Substitutions in a minibinder against a Tlde1 domain-containing protein

An arginine stands on one helix of the target, a bacterial Tlde1 domain-containing protein, offering both a positive charge and a long hydrocarbon stalk. The structures described here are predicted, and every verdict on binding is computed from them rather than measured.

Target sequence: MAWEYDQSSGVIRLNGAYMGQGYAGTGGGRDNPDMEDREDVGPILRGTYDIGTSYRHSSLGPAVMNLDPVGHNAHGRTLFRIHGNNARDDASEGCIVLPPNVRRLIAGSADRRLEVVR

Starting binder, 94 residues: MSVSELEEFILKEYIKKNPKYKKLLKIYKKYSKKRKKKEFKNEKERKKFLEMVKKNGLLAYFGYFMLSVKVDEEEEDEEEAKDYKLMMKLLEEQ

Computed backbone of the complex, before any changes:
Amino acid sequence: MAWEYDQSSGVIRLNGAYMGQGYAGTGGGRDNPDMEDREDVGPILRGTYDIGTSYRHSSLGPAVMNLDPVGHNAHGRTLFRIHGNNARDDASEGCIVLPPNVRRLIAGSADRRLEVVR
Amino acid sequence: MSVSELEEFILKEYIKKNPKYKKLLKIYKKYSKKRKKKEFKNEKERKKFLEMVKKNGLLAYFGYFMLSVKVDEEEEDEEEAKDYKLMMKLLEEQ
Repeated sequence: MAWEYDQSSGVIRLNGAYMGQGYAGTGGGRDNPDMEDREDVGPILRGTYDIGTSYRHSSLGPAVMNLDPVGHNAHGRTLFRIHGNNARDDASEGCIVLPPNVRRLIAGSADRRLEVVR
Repeated sequence: MSVSELEEFILKEYIKKNPKYKKLLKIYKKYSKKRKKKEFKNEKERKKFLEMVKKNGLLAYFGYFMLSVKVDEEEEDEEEAKDYKLMMKLLEEQ
């Protein structure tokens, strides 16, 4: 298994090795797996995603990567990405927020599969 | 011994056994200059670092190093992106 993101701890791992930590979701949904089906509140849903190529987003900044569901529809929730934080520490309504150095590691990896787990 | 001295020692010893990783020393020296922090965040992180190096090798070591490098959220740097890609290529070949 290549990349793995833990919904509650916010830890991202590559082949079991710790690679960094972030968060996903907002308010009571932040890092709360029990709210993964709550649109615009809970973290990105459990499941398999393809990690897109890194690009600069006009509002989200550098090293943004789209996350495309594989074998599921994310309960109709869409537009998941890995992106950076903002000054208020409230940049996610479900997307994975990670530090810029961690995003560069993911962008540079040959492993383009992400497992989101509880 | 400082964090940088320990890290460099470990990397040099690893390169003796694995010469293909020689380029990582250049990258390490480049980014260690950008790192403002000279100590582990806390004793828990230092202990984790030592245990990871003993058990998991270079990937675990560079995981910690990469987390300690300060990078501006808004800064775009193609040379950094290339350096990170090379680091990941070498680590994934392990």

That arginine is the target's Arg104. Its helix borders strands carrying Leu14, Ala17, Tyr18 and Met19, and loops carrying Arg56, Pro62 and Asp111. The binder meets this surface with its fourth and fifth helices and the acidic loop between them. Each candidate makes substitutions in the running best binder, initially the starting design, and is compared with it.

Candidate 1. Benchmarked against the running best, the glutamate 73 to leucine variant ranks lower for predicted binding. In the binder's loop, Glu73 lies against the target's Pro100 and forms a salt bridge with Arg103. Leucine cannot supply that charge, a plausible reason for the loss, although the variant has no reliable pose to inspect. Glu73 stays.

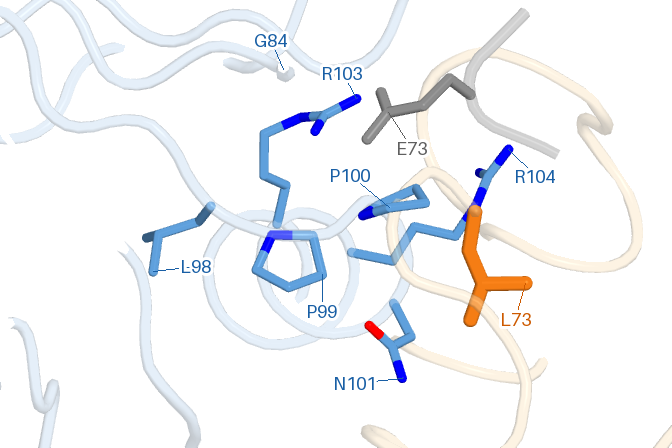
Glutamate 73 to leucine, overlaid on the earlier pose near target Pro100 and Arg103, with the old side chain gray, the new one orange and target residues blue. In every panel, a dashed line is a polar contact in that particular model; the description keeps to bonds found in a majority of the models.

Candidate 2. With phenylalanine 65 to leucine and valine 71 to glutamate, the computed binding call is weakened. Phe65, in the fourth helix, has no stable target contact, while the loop residue Val71 rests on the target's Pro100 and Asn101. A carboxylate may suit that close packing poorly, but the new pose is uncertain and either substitution could be responsible. Both are dropped.

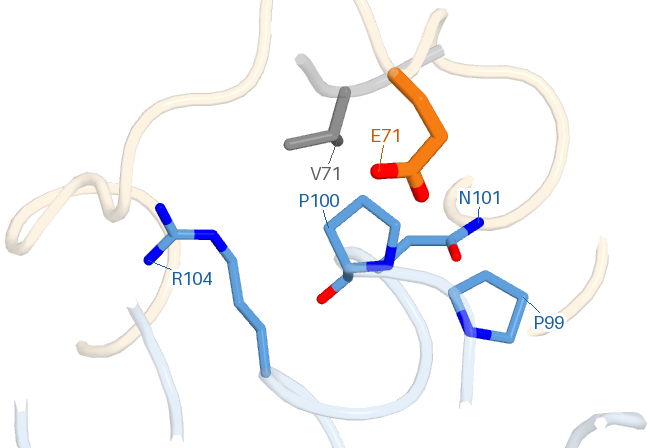
Valine 71 to glutamate, overlaid on the earlier pose beside target Pro100 and Asn101.

Candidate 3. Binding after aspartate 72 to methionine and methionine 88 to histidine is predicted to be weaker. The loop residue Asp72 only grazes the target's Pro100. Met88, in the fifth helix, nestles among the target's Trp3, Met19, Leu105, Gly108 and Ser109. A rigid, polar ring probably fits this largely nonpolar hollow less well, though no dependable pose emerges and the two effects cannot be separated. Neither is kept.

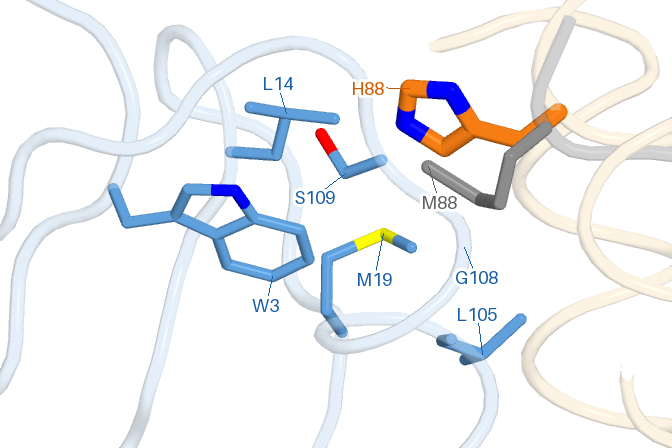
Methionine 88 to histidine, overlaid on the earlier pose among target Trp3, Met19 and Leu105.

Candidate 4. Under glutamate 73 to tyrosine and glutamate 80 to aspartate, predicted affinity goes down. Glu73 pairs with the target's Arg103, and Glu80, in the fifth helix, with Arg104. Tyrosine removes one charge and aspartate shortens the reach of the other, so both salt bridges may suffer. The variant cannot be placed with confidence, and both glutamates remain.

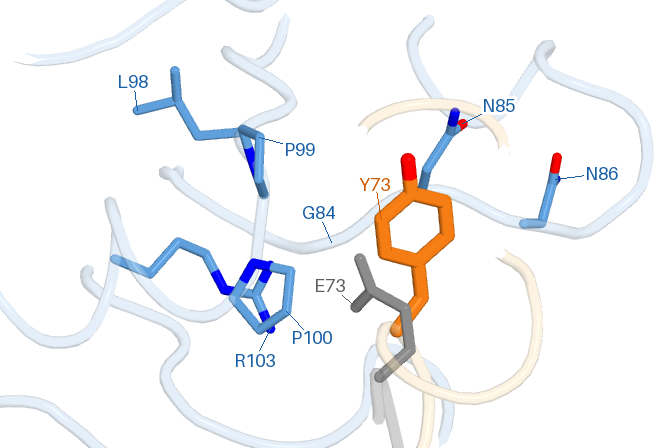
Glutamate 73 to tyrosine near target Pro100 and Arg103.

Candidate 5. The methionine 52 to glutamate variant is predicted to bind the target far better. Met52, in the third helix, has no lasting target contact, and Glu52 merely brushes the target's Tyr18. Elsewhere, the binder's Asn56 gains packing on the target's Ala17, and its Leu59 reaches Leu14 and Met19. Binder Glu76 loses its salt bridge to target Arg56, and binder Lys85 leaves target Gly108. Direct contact hardly explains the gain, which may reflect closer seating on the strands. This becomes the running best.

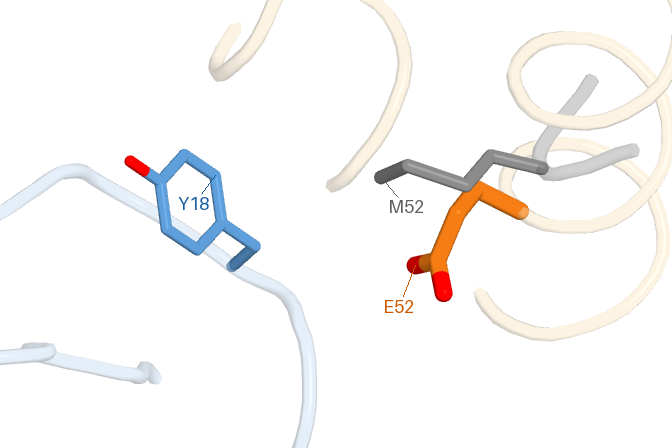
Methionine 52 to glutamate beside target Tyr18.

Candidate 6. Leucine 67 to glutamate with glutamate 76 to tyrosine is an affinity-enhancing change in the model. In the fourth helix, Glu67 keeps leucine's packing on the target's Tyr18 and adds a hydrogen bond to it, while giving up contact with Gly20 and a backbone bond to Asn101. In the loop, where Glu76 was only skimming the target, Tyr76 lays its ring against Ala63 and Arg104. The binder's Val69 gains a backbone bond to target Asn101, and its Glu74 loses one to Arg56. Either substitution could drive the gain, and both are carried forward.

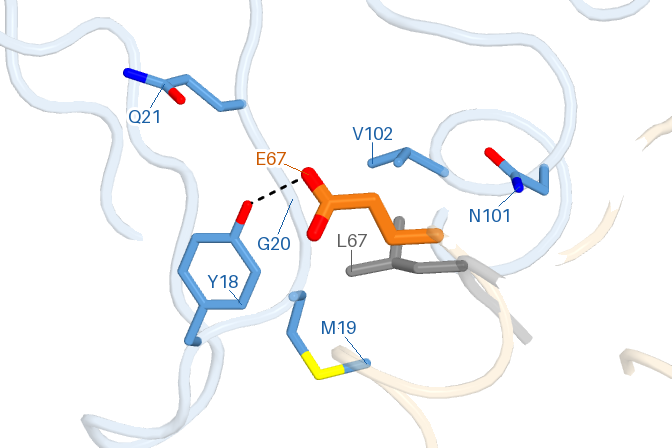
Leucine 67 to glutamate near target Tyr18, Gly20 and Asn101.

Candidate 7. Against the running best, leucine 59 to serine with glutamate 73 to tyrosine ranks far lower for predicted binding. Leu59, in the fourth helix, covers the target's Ala17 and Met19, and serine offers little nonpolar surface in its place. Tyrosine again removes the charge facing the target's Arg103. Both losses may contribute, but there is no trustworthy pose to check, and the pair is discarded.

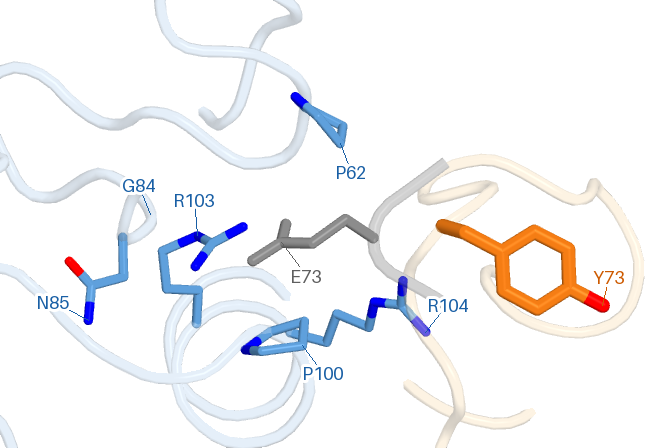
Glutamate 73 to tyrosine, overlaid on the earlier pose near target Pro100, Arg103 and Arg104.

Candidate 8. For glutamate 52 to leucine, the computed call is weakened binding. In the current running best, Glu52 forms a salt bridge with the target's Arg13, whereas Leu52 finds no consistent partner. The binder's Asn56 also leaves target Ala17, although its Glu80 gains packing on Arg104. With both methionine and leucine faring worse here, the negative charge probably helps hold the third helix near the strands. Glu52 stays.

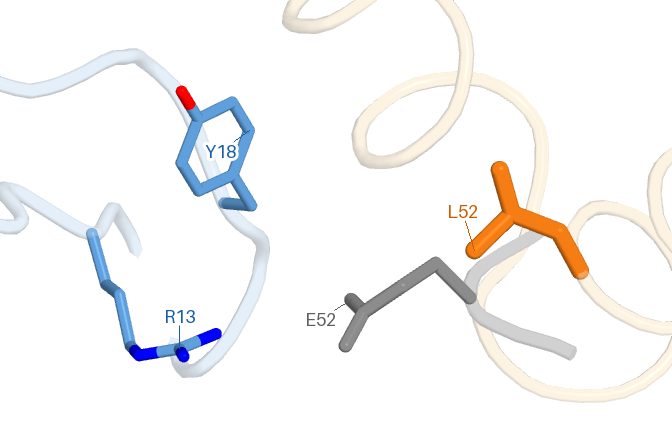
Glutamate 52 to leucine near target Arg13 and Tyr18.

Candidate 9. Binding after phenylalanine 62 to leucine and glutamate 92 to serine is expected to be weaker. In the fourth helix, Leu62 reaches the target's Leu105, where Phe62 had no regular contact. Near the end of the fifth helix, Glu92 packs on the target's Leu14 and Ser109 and hydrogen bonds to Ser109 and the Ala110 backbone, despite the like charge of nearby Asp111. Serine loses all of this, and the binder's Tyr76 slips off target Ala63. The cost cannot be assigned to one substitution, and both are dropped.

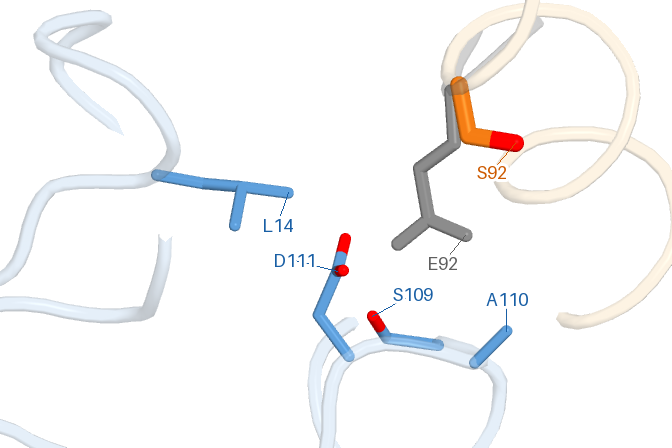
Glutamate 92 to serine near target Leu14, Ser109, Ala110 and Asp111.

Candidate 10. Under tyrosine 76 to histidine, modelled affinity goes down. Tyr76 rests on the target's Ala63 and Arg104, but His76 only grazes Arg56, Pro62 and Arg104. The binder's Val71 also loses its packing on Arg104. This single substitution suggests that the larger, less polar ring is better at covering the arginine and its neighbors. Tyr76 stays.

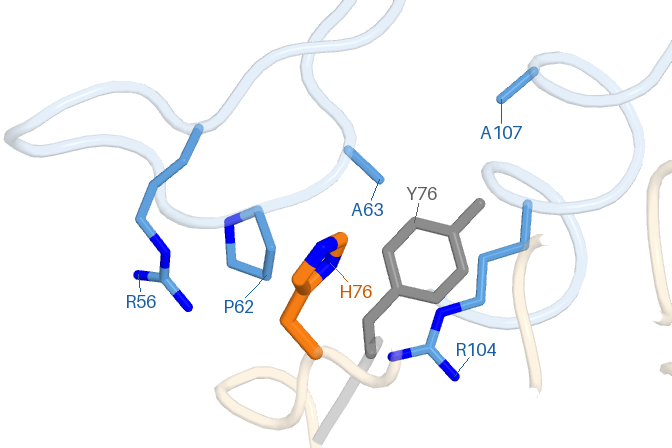
Tyrosine 76 to histidine near target Pro62, Ala63 and Arg104.

Candidate 11. The variant with tyrosine 61 to leucine and glycine 63 to alanine is predicted to bind better. Both lie in the fourth helix, and neither residue at position 61 holds a target contact. Gly63 sits just within reach of the target's Tyr18 and Met19, and alanine's methyl group now packs on Met19. Alanine also favors helices, which may help, though its share of the gain is not isolated. The binder's Tyr64, Met66 and Met88 lose packing on target Tyr18, Leu105 and Met19, respectively. Both substitutions enter the running best.

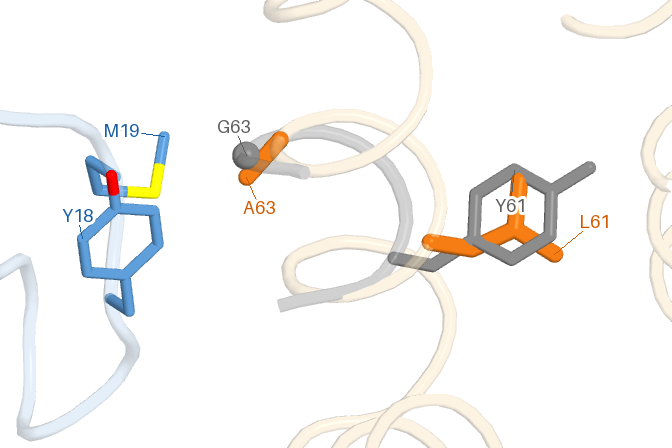
Glycine 63 to alanine and tyrosine 61 to leucine, with target Tyr18 and Met19.

Candidate 12. Methionine 66 to arginine with methionine 88 to leucine is, by prediction, a strongly affinity-reducing change. Met66, in the fourth helix, packs on the target's Asn101 and bonds to it through the backbone. Arginine would bring positive charge toward a helix already bearing Arg103 and Arg104. Branched leucine may fit less easily than Met88 between the target's Trp3 and Leu105. Without a credible pose these remain guesses, and both methionines stay.

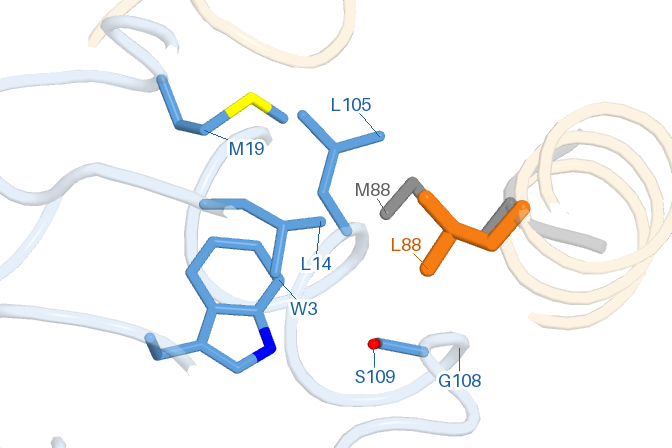
Methionine 88 to leucine, overlaid on the earlier pose among target Trp3, Leu105 and Gly108.

Candidate 13. Benchmarked against the running best, the glutamate 67 to aspartate variant ranks about equally for predicted binding. The shorter side chain loses both the hydrogen bond and the packing with the target's Tyr18. Those contacts therefore seem dispensable, a reminder that a well-formed hydrogen bond need not add much. The running best keeps Glu67.

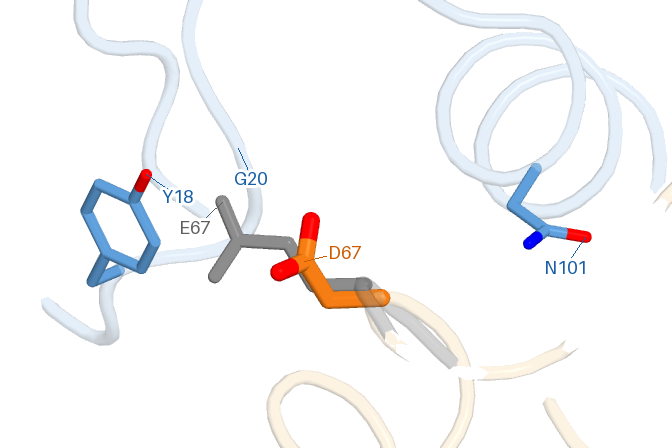
Glutamate 67 to aspartate near target Tyr18.

Candidate 14. With asparagine 56 to alanine and leucine 59 to asparagine, the computed binding call is greatly weakened. Asn56, in the third helix, leans on the target's Ala17, and Leu59 spans Leu14, Ala17 and Met19. Trimming one and making the other polar plausibly loosens the hold on this hydrophobic patch, although the variant's placement is too uncertain to confirm it. Neither is kept.

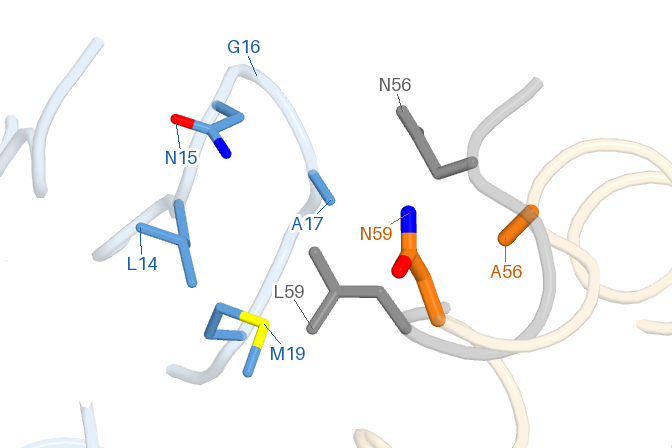
Leucine 59 to asparagine and asparagine 56 to alanine, overlaid on the earlier pose near target Leu14, Ala17 and Met19.

Candidate 15. Predicted binding after aspartate 72 to glutamate and glutamate 92 to arginine is about the same. Position 72 keeps its backbone hydrogen bond to the target's Arg104, which needs no particular side chain. Arg92 abandons the target's Leu14, Ser109 and Ala110, but packs on Met1 and Asp111 and forms a salt bridge with the latter. The exchange may roughly balance, and the running best is unchanged.

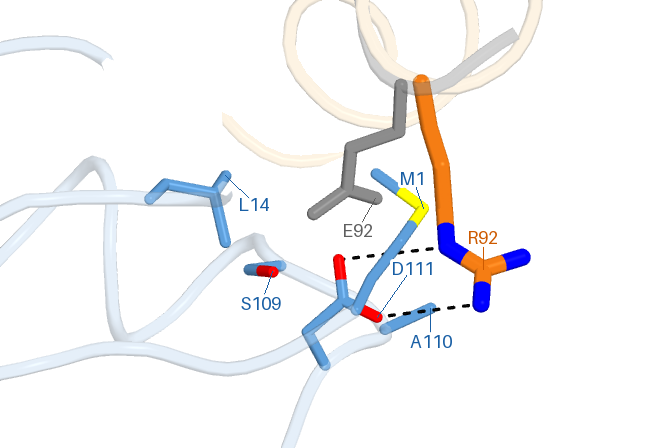
Glutamate 92 to arginine near target Met1, Ser109 and Asp111.

Candidate 16. Under leucine 59 to threonine and glutamate 92 to aspartate, modelled affinity holds roughly steady. Thr59 retains packing only on the target's Met19, and Asp92 loses glutamate's hydrogen bonds and just brushes Met1. The contacts do not explain this tolerance. Threonine's methyl group may preserve enough nonpolar contact, and Glu92's bonds appear not to be essential. Neither substitution is adopted.

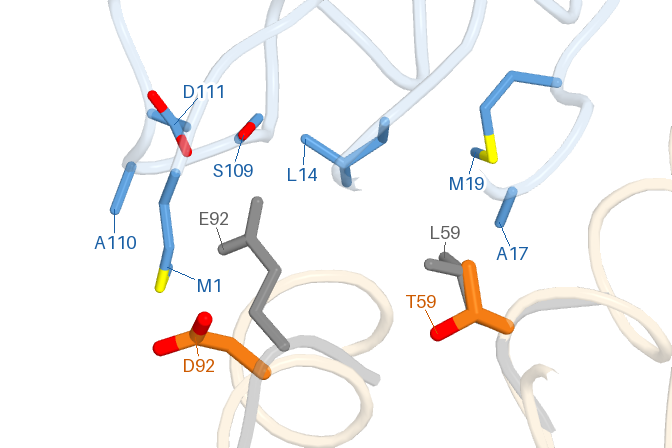
Glutamate 92 to aspartate and leucine 59 to threonine, with target Met1, Leu14, Met19 and Ser109.

Candidate 17. The methionine 66 to tyrosine variant is expected to bind the target less well. The backbone hydrogen bond to the target's Asn101 survives, but the side-chain packing on it disappears. A flexible, unbranched chain seems to settle here more readily than a stiff ring. Met66 stays.

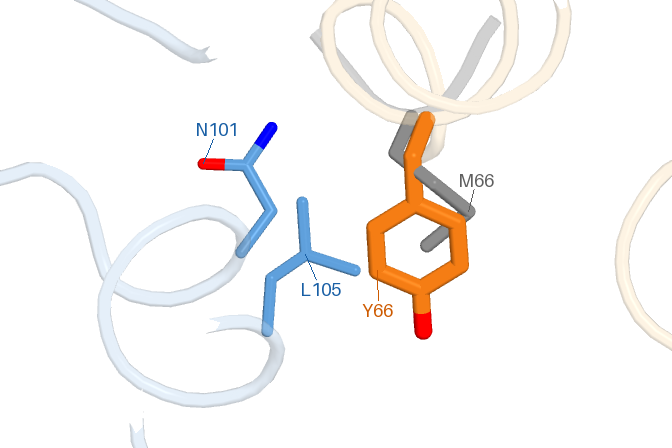
Methionine 66 to tyrosine beside target Asn101 and Leu105.

Candidate 18. Tyrosine 76 to arginine with glutamate 92 to tyrosine is a sharply affinity-reducing change in the model. Arg76 loses the ring's packing on the target's Pro62, Ala63 and Arg104, and may be repelled by nearby arginines. Tyr92 packs on the target's Leu14 and Asp111 without glutamate's hydrogen bonds, and the binder's Glu67 loses its packing on Tyr18. Candidate 10 makes position 76 the likelier cause, though this pair cannot prove it. Both are dropped.

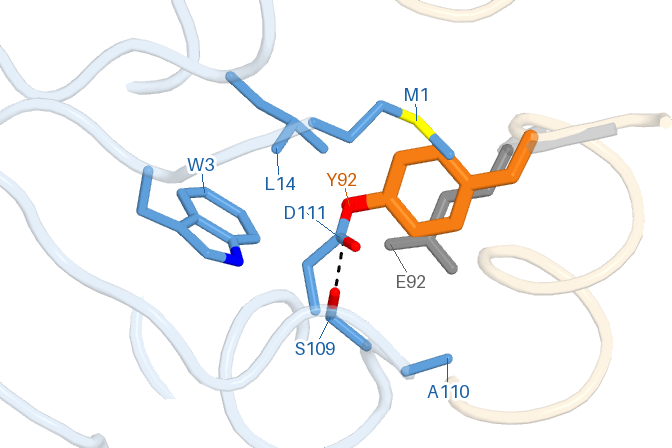
Glutamate 92 to tyrosine near target Leu14, Ser109 and Asp111.

Candidate 19. Against the running best, leucine 59 to phenylalanine with tyrosine 84 to phenylalanine ranks far lower for predicted binding. Phe59 still touches the target's Leu14, Ala17 and Met19. In the fifth helix, Phe84 keeps tyrosine's packing on target Arg104 but loses Leu105. The binder's Met66 gains contact with Leu105 and its Glu75 a backbone bond to Arg104, while its Glu92 leaves Leu14. These modest shifts scarcely explain so large a fall, which could reflect extra bulk at 59 or the missing hydroxyl at 84. Neither is kept.

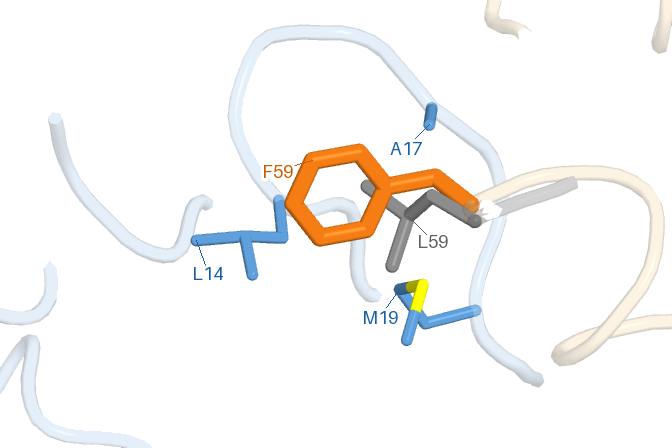
Leucine 59 to phenylalanine against target Leu14, Ala17 and Met19.

The best design overall is candidate 11, predicted to bind far better than the start and modelled with a confident interface. It carries methionine 52 to glutamate, tyrosine 61 to leucine, glycine 63 to alanine, leucine 67 to glutamate and glutamate 76 to tyrosine.

Final binder: MSVSELEEFILKEYIKKNPKYKKLLKIYKKYSKKRKKKEFKNEKERKKFLEEVKKNGLLALFAYFMESVKVDEEEYDEEEAKDYKLMMKLLEEQ

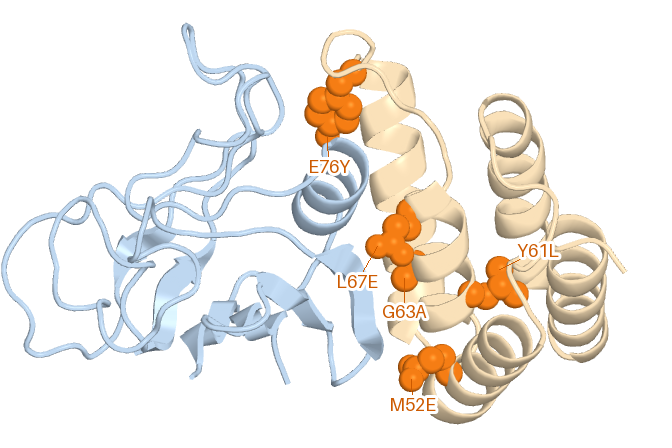
The final complex, with the target pale blue, the binder pale orange and side chains that differ from the start as orange spheres.

The predictions favor a binder that surrounds the target's Arg104 with aromatic packing from Tyr76 and Tyr84 and a salt bridge from Glu80, while Glu73 pairs with the target's Arg103. Along the same target helix, they favor compact Val71 against Pro100 and flexible methionines at 66, beside Asn101, and at 88, between Trp3 and Leu105. On the target's strands, they favor modest side chains with nonpolar surface: leucine, or perhaps threonine, at binder position 59 and alanine at 63 against Met19. Glutamate is preferred at 52, even though its bridge to target Arg13 does not appear in every model. Positions 67 and 92 allow some latitude.

The substitutions to avoid on single-change evidence are leucine at 52 or 73, histidine at 76 and tyrosine at 66. Paired substitutions also caution against arginine at 66 or 76, serine, asparagine or phenylalanine at 59, and replacing Val71, Tyr84 or Met88.